Client: My target is a thioesterase superfamily protein from Myxococcota: MSPSFPVRIELPITWGQMDAFGHVNNTVYFRMFEEARIQLFREVGIATRTPNGGFSAILAATQCQFRRPMEYPDTARVETGVSRIGSSSFTLLYRVHSEAQAQLAAEGDSVVVWYDYAAAKSAPLPDPLRQQLERLQVS

My starting minibinder is: SRYENYELEISPDITEVDGYYYPTFILSVYDPSGYVDRMLEFEMPINPDDPDEFDRLFDEFLDAAEDFLQ

Here is the predicted structure of the unmutated complex.
């Protein structure tokens, strides 16, 4: 059963993203996740820049499983959505599809923690944010 | 084990941004051919004035790594 992801972006693969072996470098996939995550943050109202001492989202953990290498030229179709909402954190799932290969290239997740920089600790998700995250769950 | 003949690598680091310290722990899992199979990156800011916070974060990373590896 293929999950339905509420957020989708397309990113061109560029020549310089390839390593010496002719494959997209592994770190590029984390940047692809980041672009999709930033799009989701904009849709739920999370500020993408944080003043010192404010509240913001911290990317506490990210993991990636590499299924198939990508090469230039290609387009990455990147999907993300919410898979879990805790009291102070939420989890995003990611899928990266190679358009040139018509295949899943990578998949992973991130744990995002709502963080109070002034108190240097996690904080409960505000109710309005929780409601927006619920709208963007993977189905 | 499912990771027979796989290689595991842990790469600790720490960075400072605007007075906050960010320990980073990366676990990389390489298949028998030497290609990366999966990676986990764990990072949280710490209070540098609390001497136990780094060790607690590392223990949290080890727990996350166990789940990641199953």
């Amino acid at each position: 059963m293929s999950p339905s992801f509420p957020v989708r972006i397309e990113l061109p693969i560029t020549w310089g993203q390839m390593d010496a072996f002719g494959h997209v470098n592994n770190t590029v996939y984390f940047r692809m996740f980041e672009e999709a995550r930033i799009q989701l943050f904009r849709e739920v109202g999370i500020a993408t820049r944080t003043p010192n001492g404010g509240f913001s989202a911290i990317l506490a953990a990210t993991q990636c499983q590499f299924r198939r290498p990508m090469e230039y030229p290609d387009t990455a179709r990147v999907e993300t959505g919410v898979s879990r909402i805790g009291s102070s954190s939420f989890t995003l799932l990611y899928r990266v599809h190679s358009e040139a290969q018509a295949q899943l290239a990578a998949e992973g997740d991130s744990v995002v923690v709502w963080y109070d920089y002034a108190a240097a600790k996690s904080a409960p998700l505000p109710d309005p944010l929780r409601q927006q995250l619920e709208r963007l769950q993977v189905s | 084990s499912r990771y027979e003949n796989y290689e595991l690598e842990i790469s600790p680091d720490i960075t400072e941004v605007d007075g906050y310290y960010y320990p980073t722990f990366i676990l990389s899992v390489y298949d028998p051919s030497g290609y990366v199979d999966r990676m986990l990156e764990f990072e949280m800011p710490i209070n540098p004035d609390d001497p136990d916070e780094f060790d607690r974060l590392f223990d949290e990373f080890l727990d996350a790594a166990e789940d990641f590896l199953q």

Where do they meet?

Consultant: The binder's third strand pairs with an exposed target strand through backbone hydrogen bonds to target Ala60, Thr62, Cys64 and Phe66. Target Phe30, Ile58 and Tyr115 offer additional packing. All structures and outcomes here are computed predictions, not measurements. Residues belong to the binder unless we call them the target's.

Client: Trial 1 is Y22I with R38H. Tyr22, on the second strand, grazes target Tyr117; Arg38, on the third, rests against target Gln65. Would dropping this pair mean missing a better binder?

Consultant: No, predicted binding falls sharply. No reliable complex emerges to show why.

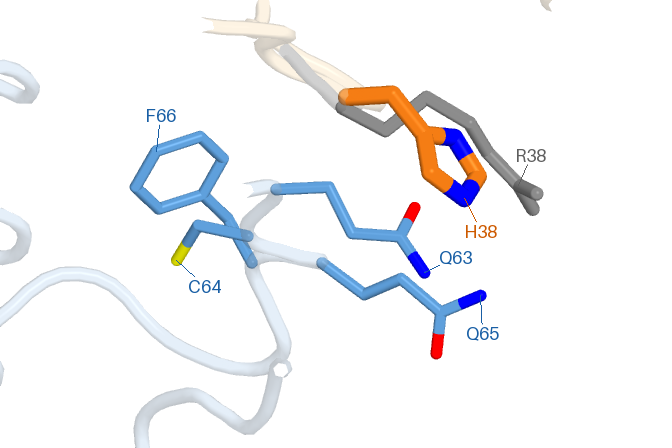
R38H near target Gln65, with the old side chain gray, the new orange and target residues blue. In every panel, a dashed line is a polar contact in that particular model; only those that persist from model to model count as bonds in the text.

Client: Trial 2 combines F42H, E43L, M44F and F68L. Phe42 grazes target Ala60 and Ala61, Glu43 pairs with target Ala60, Met44 contacts target Ile58, Ala60 and Tyr115, and helical Phe68 meets target Gln63. Is complex formation favored?

Consultant: Strongly disfavored, the prediction says. Placement is uncertain, and no single mutation can be blamed.

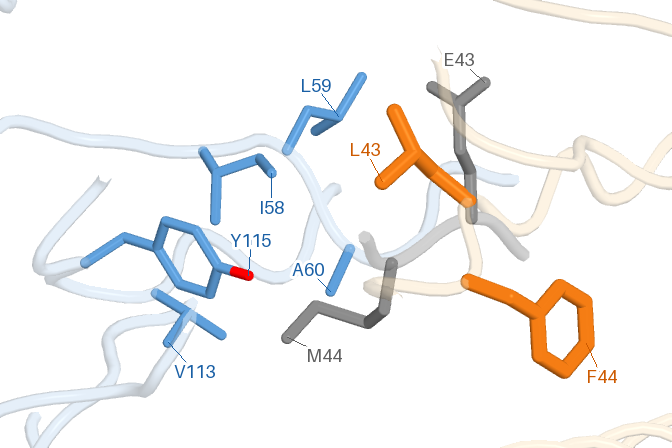
E43L and M44F near target Ile58, Ala60 and Tyr115.

Client: Trial 3, R38E with E41K, reverses charges beside target Gln65 and Thr62, Glu41's backbone partner. Harmful or helpful?

Consultant: Very harmful, as modelled. Without a dependable pose, I cannot tie that to either charge.

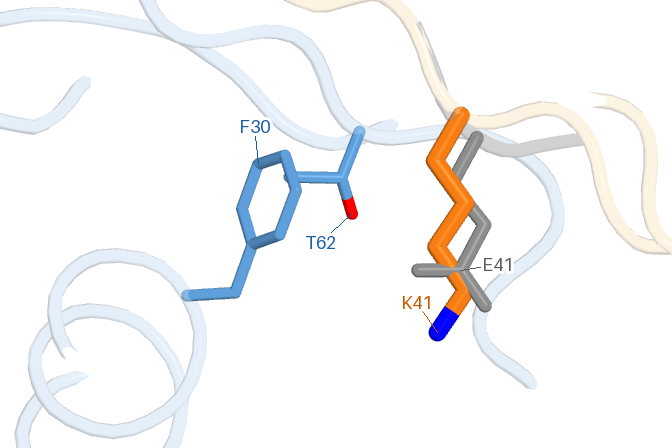
E41K near target Phe30 and Thr62.

Client: Trial 4 is L40T with E41Y, at residues touching target Gln63 and Thr62. Does binding improve over the start?

Consultant: No, predicted binding declines steeply. The docking is too doubtful to explain it.

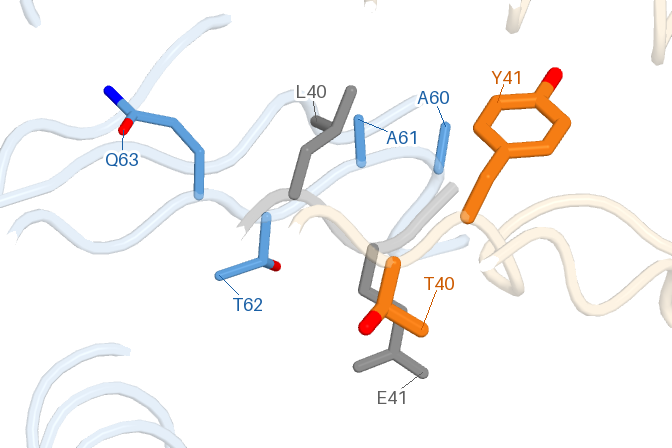
L40T and E41Y, laid onto the earlier pose, near target Thr62 and Gln63.

Client: Trial 5 is D18T with M44D. Loop residue Asp18 brushes target Asn52, while Met44 lies against target Ile58, Ala60 and Tyr115. Which way does binding move?

Consultant: Downward in the prediction, with no trustworthy pose. A charge may suit that hydrophobic patch poorly.

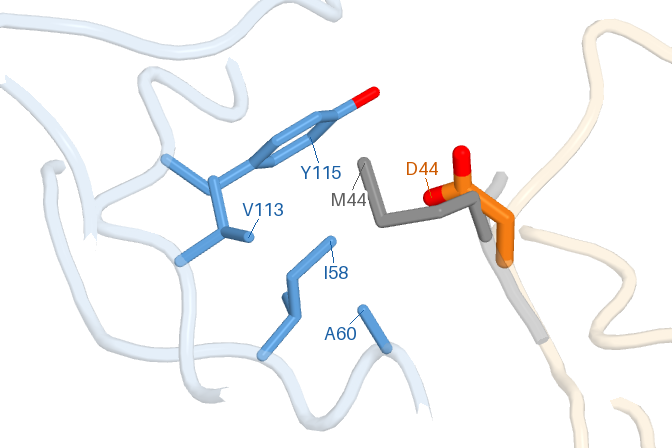
M44D near target Ile58, Ala60 and Tyr115.

Client: Trial 6 is E41M with E43I. These glutamates hold target Thr62 and Ala60 through their backbones. Should we expect improvement?

Consultant: Yes, improvement is expected, making this the best design so far. Both backbone pairings survive, while Met41 packs against target Phe30 and Thr62, and Ile43 against target Leu59 and Ala60. Met44 loses some packing, but covering this largely nonpolar surface probably outweighs that.

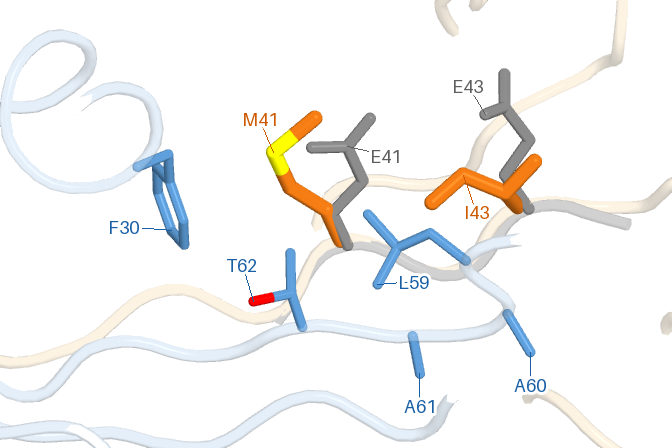
E41M and E43I near target Phe30, Leu59 and Thr62.

Client: Trial 7 adds Y22W, I26L, Y30R and V36A. Tyr22 now contacts target Ile58, and loop residue Val36 target Phe66; second-strand Ile26 and Tyr30 lack steady contacts. Would skipping these forfeit a better binder?

Consultant: Yes, predicted binding improves, so all four carry forward. Trp22 spans target Ile58 and Tyr117, Ala36 keeps its contact, and Leu26 and Arg30 only skim the surface. The binder shifts, bringing Val17 against target Leu59. The larger ring may help, though its effect is not isolated.

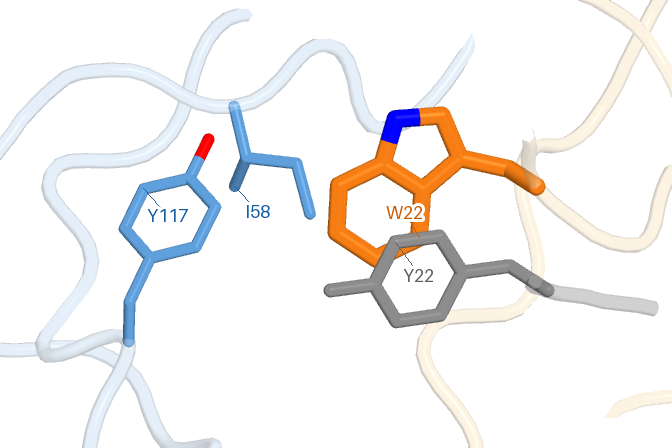
Y22W near target Ile58 and Tyr117.

Client: Trial 8 is R38Q with M41N. Arg38 contacts target Gln65, and Met41 target Phe30 and Thr62. Is the complex favored or disfavored?

Consultant: Heavily disfavored in the model, with no convincing arrangement. Short, polar asparagine may be unable to replace methionine's packing.

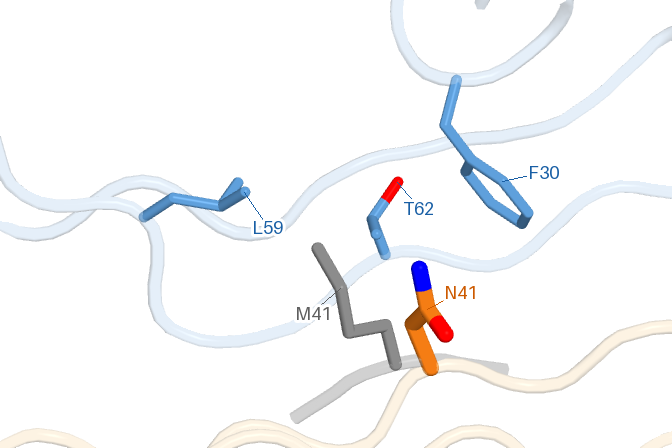
M41N near target Phe30, Leu59 and Thr62.

Client: Trial 9 combines E16K, Y20A, R38A and F42L. Glu16's backbone bonds to target Arg31, Tyr20 bonds to target Thr50's backbone, and Arg38 and Phe42 contact target Gln65 and Ala61. Helpful or harmful?

Consultant: Predicted to be very harmful. Ala20 loses contact and Ala36 leaves target Phe66, while the other mutated positions keep their partners. Losing tyrosine's hydrogen bond may contribute.

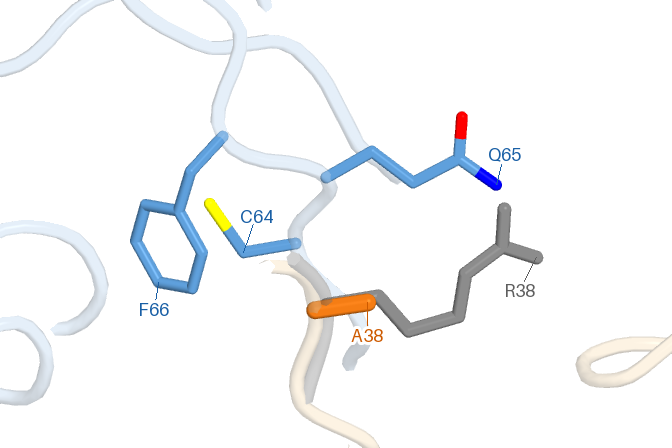
R38A near target Cys64, Gln65 and Phe66.

Client: Trial 10 is Y35F with I43F. Loop residue Tyr35 touches target His23; Ile43 covers target Leu59 and Ala60. Does this beat the best design so far?

Consultant: No, computed binding is far weaker. Phe43 reaches further, to target Ala61 and Thr62, but Phe35 and Phe42 lose their packing. The bulkier ring may displace its neighbor.

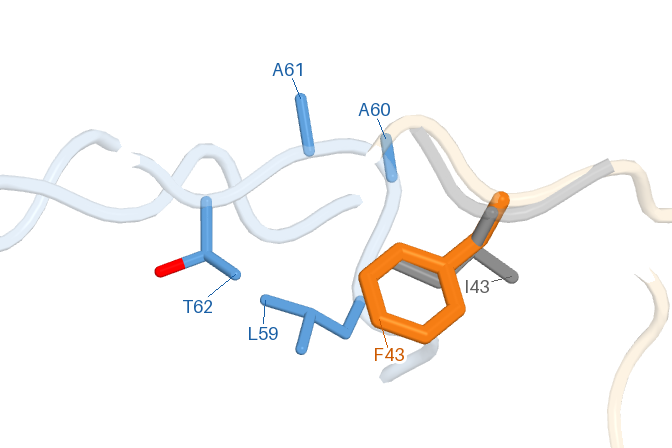
I43F near target Leu59 through Thr62.

Client: Trial 11 is V17D with Y20N. First-strand Val17 contacts target Leu59, and Tyr20 bonds to target Thr50. What direction does binding take?

Consultant: Sharply downward, as predicted. Both contacts vanish, along with hydrogen bonds to target Arg31 and Glu34. Aspartate probably suits leucine poorly, and asparagine may lack tyrosine's reach.

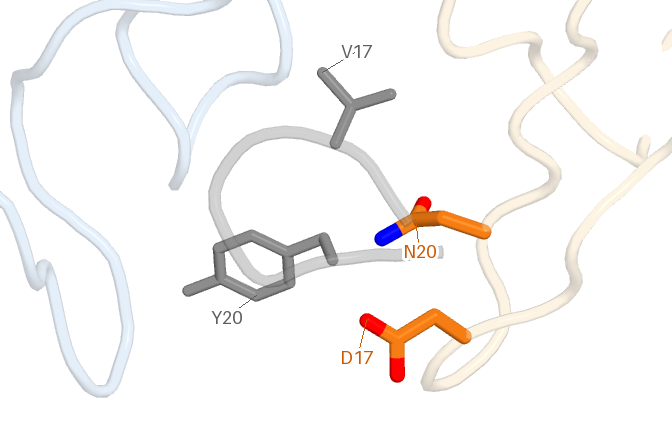
V17D and Y20N, with the old binder laid onto the new pose and no target residue close enough to draw.

Client: Trial 12 pairs Y20N with R38M, at the contacts with target Thr50 and Gln65. Should the binder improve?

Consultant: No, expect a large decline, with no reliable pose. Both variants containing Y20N fare badly, which suggests tyrosine matters without isolating it.

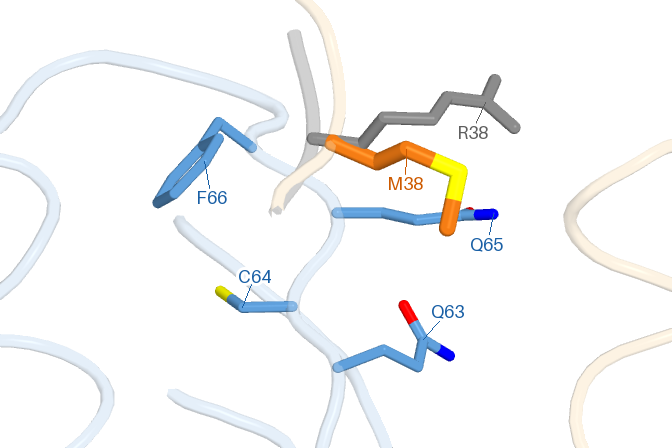
R38M near target Gln63 through Phe66.

Client: Trial 13 is P23L with F42V. Second-strand Pro23 has no steady contact; Phe42 rests on target Ala61. Would I miss anything by dropping them?

Consultant: Yes, predicted binding improves, and both join the best design so far. Leu23 makes no steady contact and Val42 only brushes the target. Elsewhere, Asp37's backbone bonds to target Gln65, Arg38 bonds to target Gln63, and Tyr20 meets target Tyr117, while residues 16 to 18 lose contacts. Leucine restores the backbone NH that proline lacks, and valine favors strands, so the sheet may sit better.

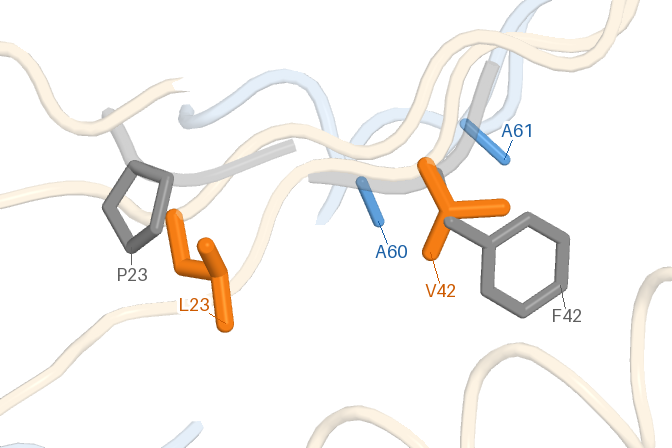
F42V and P23L, with target Ala60 and Ala61.

Client: Trial 14 is W22A with I43W. Trp22 covers target Ile58 and Tyr117, and Ile43 target Leu59. Is association favored?

Consultant: Disfavored, by prediction. Ala22 loses contact, and Trp43 switches to target Ile58, probably without making up for the lost packing.

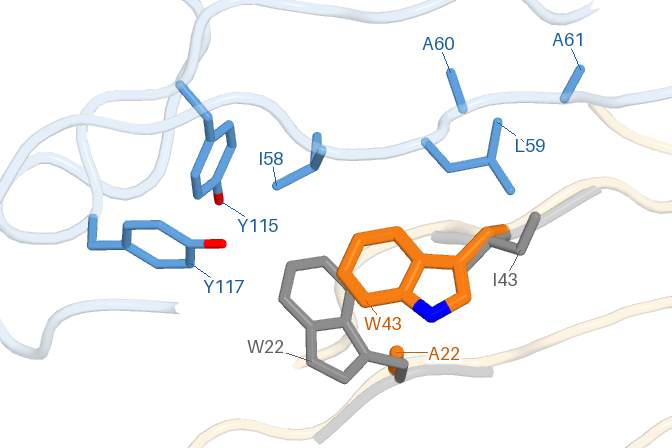
W22A and I43W near target Ile58, Leu59 and Tyr117.

Client: Trial 15 is L26D with V42A. Leu26 skims target Thr27 and Phe30, and Val42 target Ala60 and Ala61. Does it help or harm?

Consultant: It harms modelled binding. Asp26 loses contact, and the hydrogen bonds to target Gln63 and Gln65 disappear, although Leu40 gains packing. Lightly touching residues may still help position the sheet.

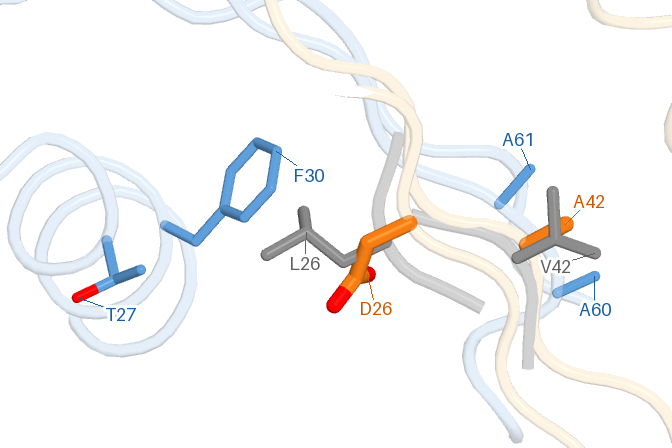
L26D and V42A near target Thr27, Phe30 and Ala61.

Client: Trial 16 combines D18T, A36T, M41R and I43Y. Asp18 grazes target Thr50, Ala36 contacts target Phe66, and Met41 and Ile43 cover target Phe30, Thr62 and Leu59. Is binding improved?

Consultant: No, predicted binding drops greatly. Thr36 gains a hydrogen bond to target Asn26 and Tyr43 keeps its contacts, but Thr18 disengages and Arg41 retains only backbone pairing. Lost methionine packing is a plausible contributor.

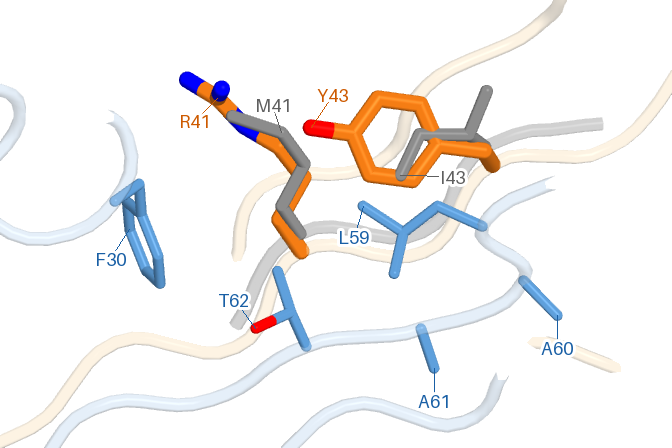
M41R and I43Y near target Phe30, Leu59 and Thr62.

Client: Trial 17 is A36V with D37T. Ala36 contacts target Phe66; Asp37's backbone bonds to target Gln65 and Phe66. Should we expect a gain?

Consultant: No, expect no meaningful change, so neither is kept. Val36 adds contact with target Asn26. Thr37 preserves the bonds, presumably because they use its backbone.

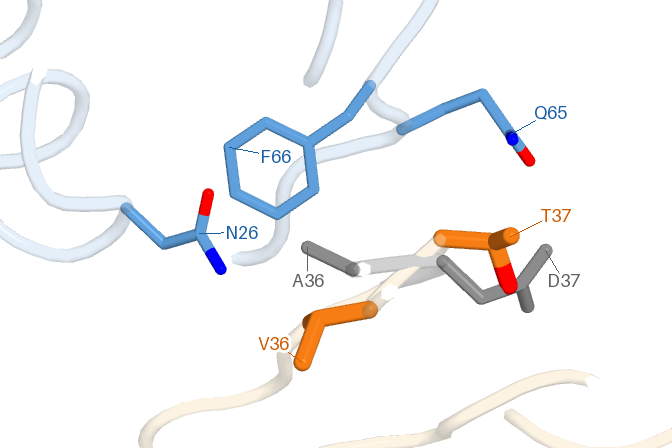
A36V and D37T near target Asn26, Gln65 and Phe66.

Client: Which design is best overall?

Consultant: Trial 13's, predicted to bind far better than the start. It carries Y22W, P23L, I26L, Y30R, V36A, E41M, F42V and E43I: SRYENYELEISPDITEVDGYYWLTFLLSVRDPSGYADRMLMVIMPINPDDPDEFDRLFDEFLDAAEDFLQ

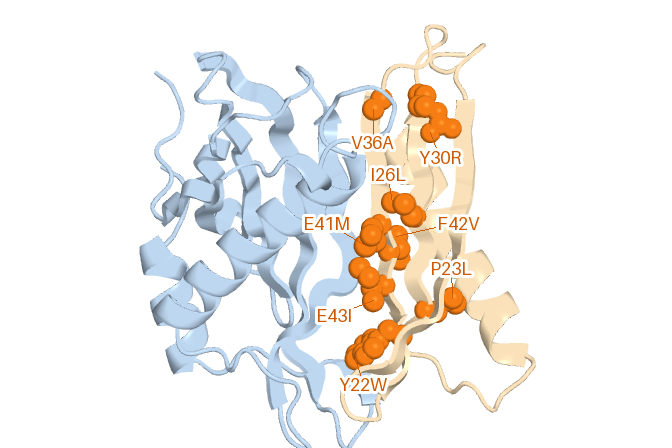
The final complex, with the target pale blue, the binder pale orange and changed side chains as orange spheres.

Client: What does this target want from a binder?

Consultant: The predictions favor a strand whose residues 37, 39, 41 and 43 pair with target Phe66, Cys64, Thr62 and Ala60, reinforced by hydrophobic side chains: Met39 and Met41 on target Phe30, Ile43 on target Leu59, and Pro45 on target Tyr115. They also favor aromatics at 20 and 22 near target Tyr117, Arg38 beside target Gln63 and Gln65, and strand-compatible residues at 23 and 42. Positions 36 and 37 tolerate modest changes.

They argue against polar or charged residues at 41, aromatics at 43, shrinking 20 or 22, and replacing Arg38. Every trial combines mutations, so these individual preferences remain inferences.